The target was UPF0250 protein DW133_05785 from Sutterellaceae.

Target sequence: MTDKQNLIEEQDSLIEFPCDFPIKVMGASVPHFAETIGAAVRELVPDFDPTTITERKSTGNKYTALTVTVRATSRAQLDSIYLMLTSHPLVKIVL

Starting minibinder: QAARALKALLRRHERALVNDAEPEEDEPFEDYDAGEDMRSYLRYMASALPDARERRRVFRAGERVLEEALRRGVKRFSAAELLRLADEL

Here is the predicted structure of the unmutated complex.
């Protein structure tokens, strides 16, 4: 696929694949939250590097928000990741 | 019309989200840009629409709702909150 075709597809689409797509994953602050989510993502994205996950905690440390940036190659792949995250027992919100 | 299409899209994705509830208001994330995160999610949702013109119109309608939410001081977003604002606008 040429750079020209990628530019044409970018004009016709809100998301151009492949791309680095940031997903926010929020849940209660439990031990190993980021590690657990990273492992689950890696099952769907074998090339995913879990050390790239960043996290922030709420002011009282009750909640943790992760930024999980994945190299998405298709809409179907991105859908699979969102479905797994939204059904994960530790995850309260996915954006 | 774009507002109706936006609301239909938000309702469809409401069932795909973990839940509509945000973390409790007395437990905020300081210096957190919830607007940018929700914009990324709007882009994800709207990209499922097959018609390119409709995708752009729905995405921009969603951006207008998001900007209004930010102007009102909403710090956390869910599909339900955006639906409520879309009904007002």
């Amino acid at each position: 696929m040429t750079d020209k075709q990628n530019l044409i597809e970018e004009q016709d689409s809100l998301i151009e694949f492949p791309c680095d797509f940031p997903i926010k994953v929020m849940g209660a602050s439990v031990p190993h939250f980021a590690e657990t989510i990273g492992a689950a993502v890696r099952e769907l994205v074998p090339d995913f590097d879990p050390t790239t996950i960043t996290e922030r905690k709420s002011t009282g440390n009750k909640y943790t928000a992760l930024t999980v940036t994945v190299r998405a190659t298709s809409r179907a792949q991105l859908d699979s990741i969102y479905l797994m995250l939204t059904s994960h027992p530790l995850v309260k919100i996915v954006l | 019309q774009a507002a109706r299409a936006l609301k239909a899209l938000l309702r469809r994705h409401e069932r795909a989200l973990v839940n509509d509830a945000e973390p409790e208001e007395d437990e905020p994330f300081e210096d957190y840009d919830a607007g940018e995160d929700m914009r990324s999610y709007l882009r994800y949702m709207a990209s499922a629409l097959p018609d390119a013109r409709e995708r752009r119109r729905v995405f921009r309608a969603g951006e207008r709702v998001l900007e209004e939410a930010l102007r009102r001081g909403v710090k956390r977003f869910s599909a339900a909150e955006l639906l409520r604002l879309a009904d007002e606008l």

All structures and outcomes here were computed, and none was checked by experiment.

## Mutant 1: F29N+Y44F

F29N+Y44F ranked far lower than the starting design, which remained the parent sequence. The binder's loop residue Phe29 had lain against target residues including Arg56 and Tyr63. Its Tyr44, on helix 2, had nestled among the target's Phe21, Arg75, Leu78 and Tyr82 and hydrogen-bonded to Asp79. The mutant could not be placed reliably, so its contacts were unknown.

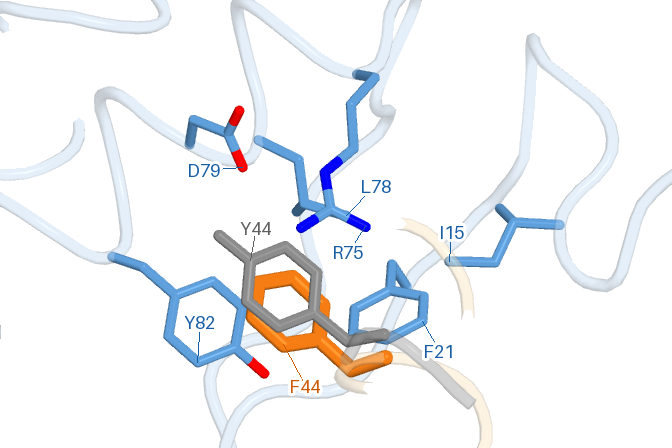
Y44F overlaid on the earlier pose, with the old side chain gray, the new one orange and target residues, including Arg75, Asp79 and Tyr82, blue. Each close-up shows one of several predicted models, with close polar atoms joined by dashes; the discussion ignores those that don't recur across predictions.

## Mutant 2: S40N

With S40N, the modelled interface improved. On binder helix 2, Ser40 had only grazed the target's Phe21 and Pro22. Asn40 packed against the first and hydrogen-bonded to the backbone of the second, probably because its longer side chain could reach the strand. This became the parent sequence.

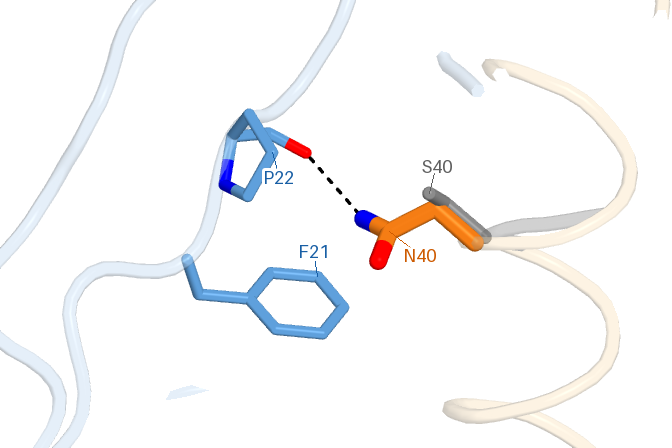
S40N beside target Phe21 and Pro22.

## Mutant 3: Y32H+F59L

Y32H+F59L was a poorer predicted binder and was dropped. The binder's loop residue Tyr32 had rested on target Lys24, whereas the smaller histidine found no lasting partner. On helix 3, Leu59 preserved phenylalanine's contact with target Leu14. This hinted that losing the tyrosine mattered, although neither swap was tested alone.

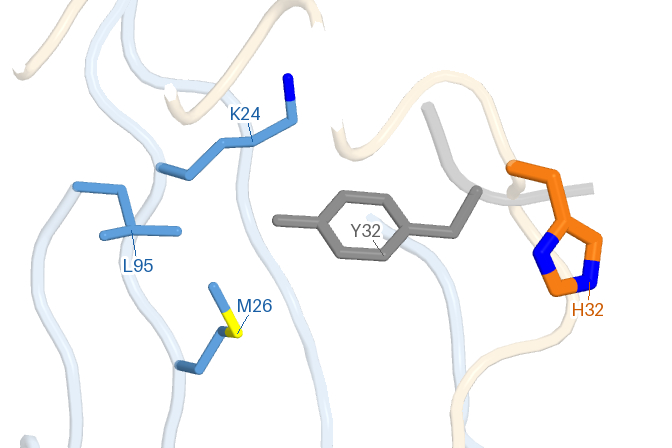
Y32H with target Lys24, Met26 and Leu95.

## Mutant 4: R56Y

R56Y left the ranking essentially unchanged, and the parent sequence stood. Arg56, on binder helix 3, had no stable target contact, and tyrosine merely brushed the target's Glu10 and Gln11, apparently burying too little surface to matter.

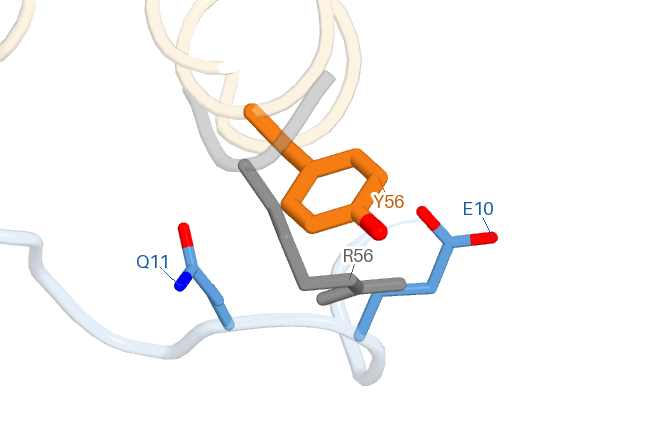
R56Y near target Glu10 and Gln11.

## Mutant 5: A16S+R56Y

A16S+R56Y ranked about level with the parent sequence and was not kept. On binder helix 1, Ala16 had skimmed target Thr86, and serine added faint contacts with target Val94 and Leu95. Binder Tyr56 now leaned on target Glu9, while binder Glu27 gained a hydrogen bond to the backbone of target Asn61. These additions brought no evident benefit.

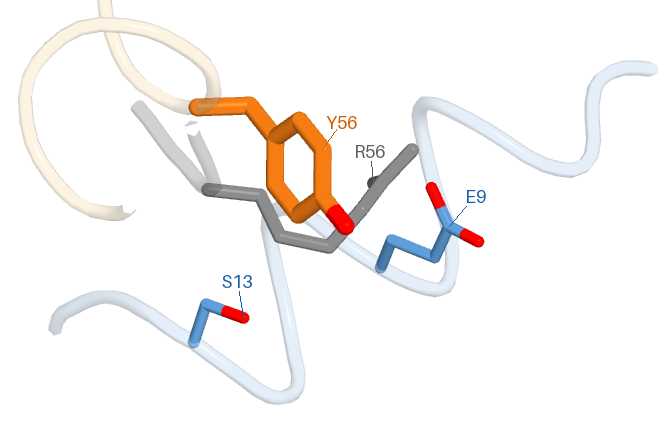
R56Y with target Glu9 and Ser13.

## Mutant 6: F29N+Y44F

On the parent sequence carrying Asn40, F29N+Y44F ranked lower and was discarded. Binder Asn29 held none of phenylalanine's contacts, and nearby Glu27 lost its hydrogen bond to target Ser58. Binder Phe44 kept the aromatic packing but lacked the hydroxyl to bond with target Asp79. Either swap could have been responsible.

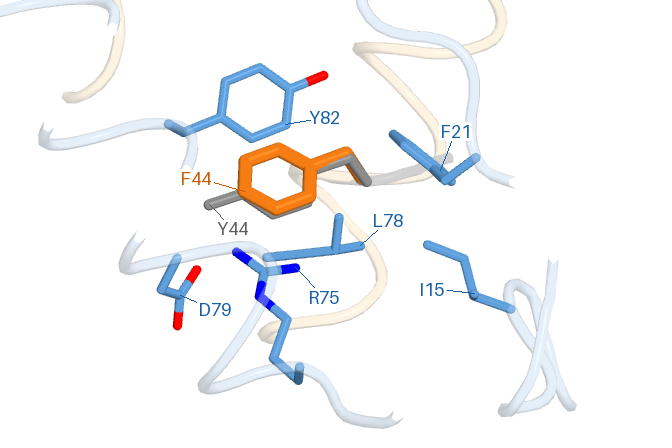
Y44F among target Phe21, Arg75, Leu78, Asp79 and Tyr82.

## Mutant 7: A16T+A52R

The modelled interface held steady with A16T+A52R, and neither swap was retained. Binder Thr16 met target Thr86 more fully than alanine had. On helix 3, Arg52 turned an idle position into a salt bridge with target Glu10. Such charge pairs often add little when water competes for them, which may have applied here.

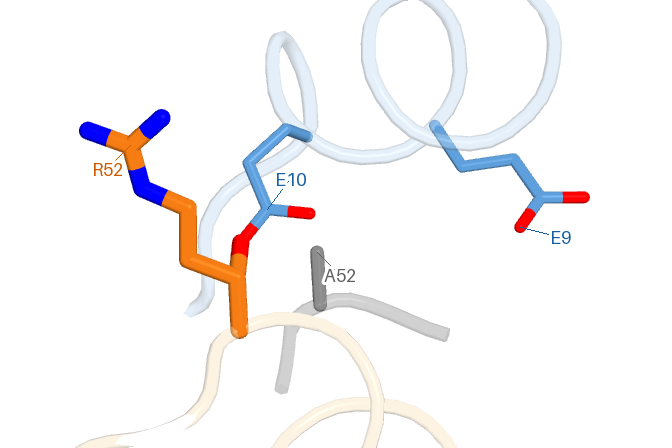
A52R near target Glu9 and Glu10.

## Mutant 8: Y44R+R55E

Y44R+R55E was a far poorer predicted binder and was set aside. Binder Arg44 hydrogen-bonded to target Tyr82, but lost the bond to target Asp79 and brought its positive charge close to target Arg75, a likely source of repulsion. On helix 3, Glu55 bonded to the backbone of target Leu14, a residue that arginine had only grazed. The binder's loop contacts also shifted.

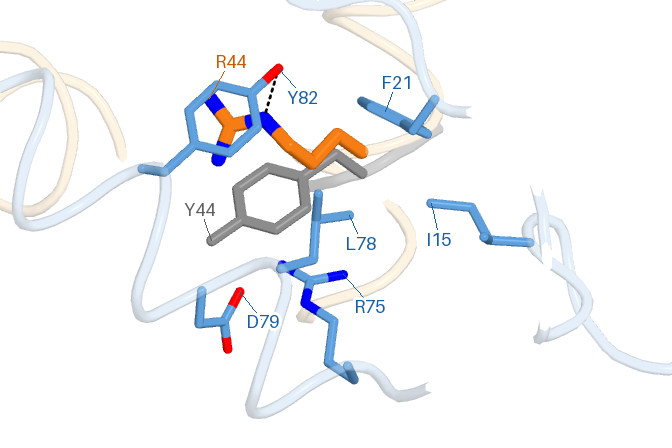
Y44R with target Phe21, Arg75, Asp79 and Tyr82.

## Mutant 9: D37S+A52P

D37S+A52P made little difference to the ranking, so the parent sequence stayed. On binder helix 2, Ser37 traded aspartate's salt bridge with target Lys24 for packing against target Leu95, while binder Pro52 just reached target Asp12. The salt bridge therefore seemed dispensable in this combination.

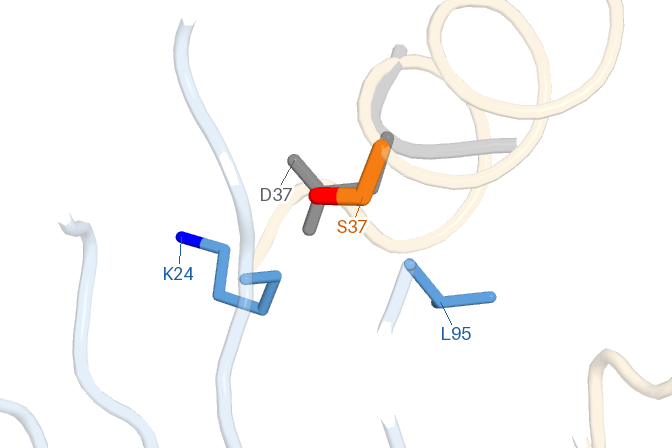
D37S with target Lys24 and Leu95.

## Mutant 10: Y41F+F59E

With Y41F+F59E, the modelled interface deteriorated, and the pair was dropped. On binder helix 2, Phe41 packed against target Tyr82 and Leu95 as tyrosine had. Binder Glu59, however, left target Leu14 for a hydrogen bond with neighbouring Ser13, and binder Arg43 also let go of that leucine. A charged group plausibly suited this hydrophobic spot poorly.

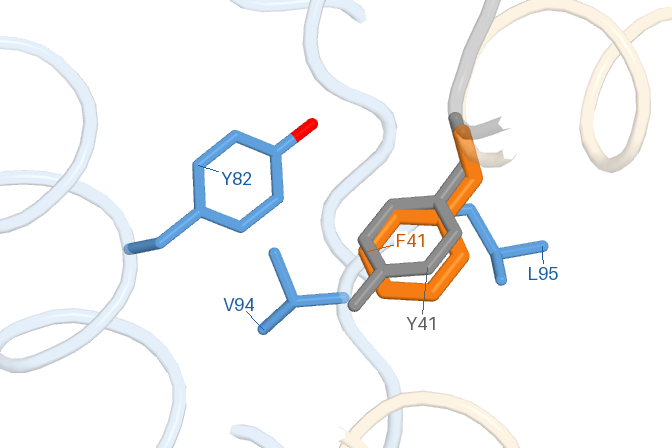
Y41F beside target Tyr82, Val94 and Leu95.

## Mutant 11: A16S+V18P

A16S+V18P was a better predicted binder and became the parent sequence. Binder Ser16 formed a backbone-to-backbone hydrogen bond with target Val94. In the adjoining loop, Pro18 settled onto target Ile93, which valine had scarcely reached. Since A16S had not produced that bond in mutant 5, the rigid proline may have helped align the backbone with the target strand.

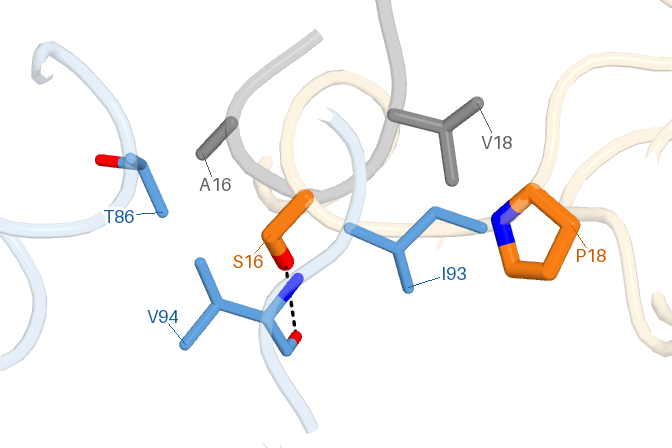
A16S+V18P near target Thr86, Ile93 and Val94, with the old binder overlaid on the new pose.

## Mutant 12: R43F+F59L

R43F+F59L ranked far lower and was not carried forward. On binder helix 2, Phe43 kept arginine's contacts with target Leu14 and Ile15 and added Ser13. Binder Leu59 lost its hold on target Leu14, unlike in mutant 3. Packing around that leucine may have suffered, but the contacts did not explain so large a fall.

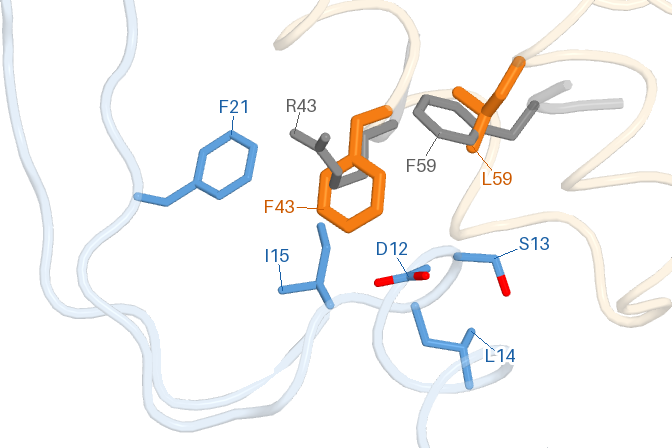
R43F+F59L with target Asp12, Ser13, Leu14 and Ile15.

## Mutant 13: E27T+Y41F

E27T+Y41F ranked higher and took over as the parent sequence. In the binder's loop, Glu27 had hydrogen-bonded to the target's Ser58 and the backbone from Gly60 to Lys62. Thr27 gave up these bonds, but adjacent Asp26 stepped in at target Ser58 and Gly60, and binder Pro28 and Phe29 shed some earlier contacts. Binder Phe41 kept tyrosine's partners. The loop may have found a better fit, though the two swaps' contributions could not be separated.

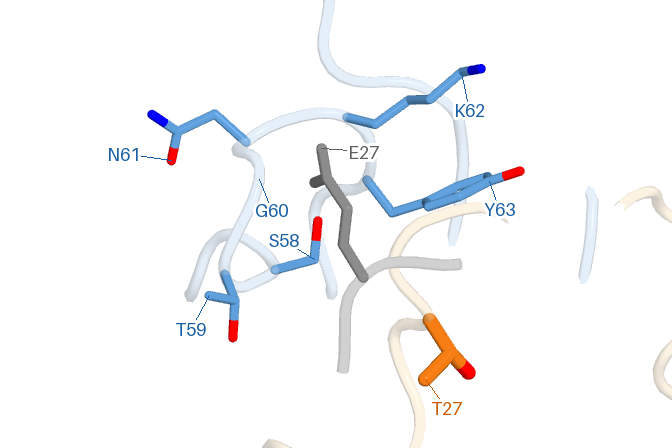
E27T beside target residues Ser58 through Tyr63.

## Mutant 14: S16D+N40S

Under S16D+N40S, the modelled interface deteriorated sharply, and the parent sequence was retained. Binder Asp16 lost the backbone bond to target Val94, while binder Ser40 again fell short of firm contact with target Phe21 and Pro22. Loosening both strand attachments together probably accounted for the decline.

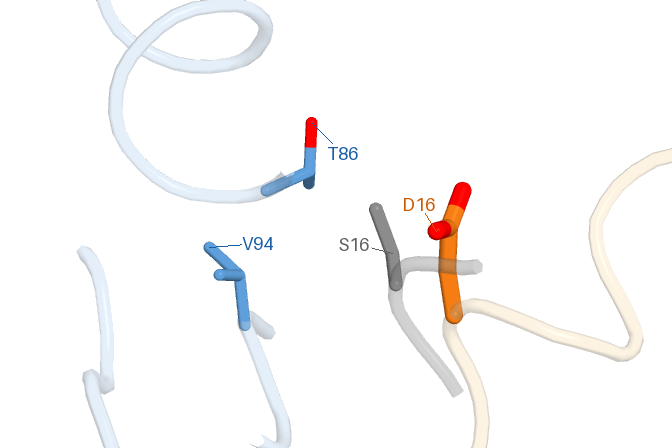
S16D near target Thr86 and Val94.

## Mutant 15: S47E+A48W

S47E+A48W gave a poorer predicted binder, which was discarded. On binder helix 2, Ser47 had hydrogen-bonded to target Arg75. Glu47 added bonds to the backbone of target Leu14 and Ile15, and binder Trp48 reached target Asp79. However, binder Asn40 came away from target Phe21 and Pro22, suggesting that the bulkier pair disturbed how the helix sat.

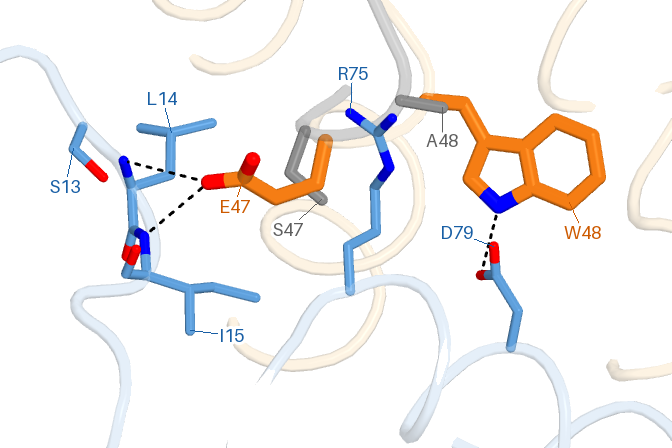
S47E+A48W with target Leu14, Ile15, Arg75 and Asp79.

## Mutant 16: T27N+Y44N

T27N+Y44N ranked far lower and was not kept. Binder Asn27, like threonine, made only glancing contact. Binder Asn44 hydrogen-bonded to target Arg75 but lost tyrosine's contacts with target Leu78 and Asp79, and binder Phe41 slipped off target Tyr82. The small amide probably could not fill the space left by the ring.

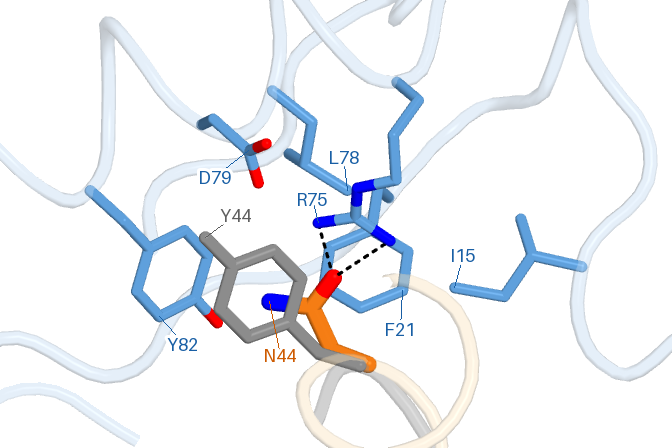
Y44N among target Arg75, Leu78, Asp79 and Tyr82.

## The final design and its lessons

The best design was mutant 13, which carried A16S+V18P+E27T+S40N+Y41F and ranked far higher than the start, with a confidently predicted interface.

Final sequence: QAARALKALLRRHERSLPNDAEPEEDTPFEDYDAGEDMRNFLRYMASALPDARERRRVFRAGERVLEEALRRGVKRFSAAELLRLADEL

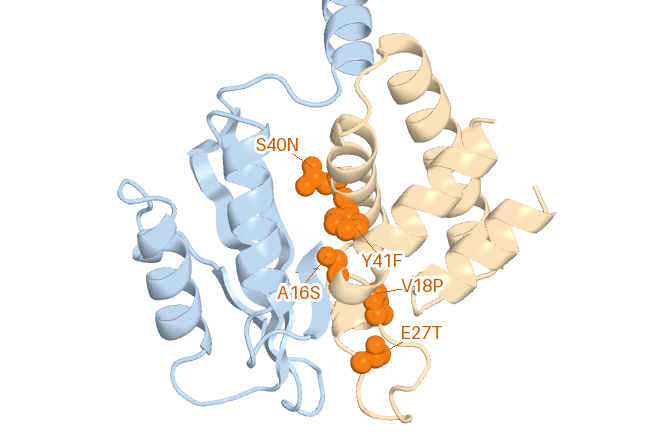
The final complex, with the target pale blue, the binder pale orange and side chains that differ from the start as orange spheres.

The predictions favored a binder whose helix 2 set aromatic rings against the target's helix: Phe41 on target Tyr82, and Tyr44 on target Arg75, Leu78 and Tyr82, with a hydroxyl for Asp79. They also favored bonds to the target's strand backbones, through an amide at binder position 40 and through Ser16 paired with Pro18. Target Leu14 and Ile15 were best covered by the binder's long Arg43, small Ser47 and hydrophobic Phe59, while the target loop around Ser58 accepted a binder carboxylate, finally Asp26.

The changes to avoid, all inferred from paired swaps, were replacing binder Tyr44, especially with a positive or small residue, shrinking the binder's aromatics at 29, 32 or 59, placing acids at 16 or 59, and adding bulk at 47 and 48. Extra contacts from helix 3 to the target's Glu9 and Glu10 offered no predicted advantage.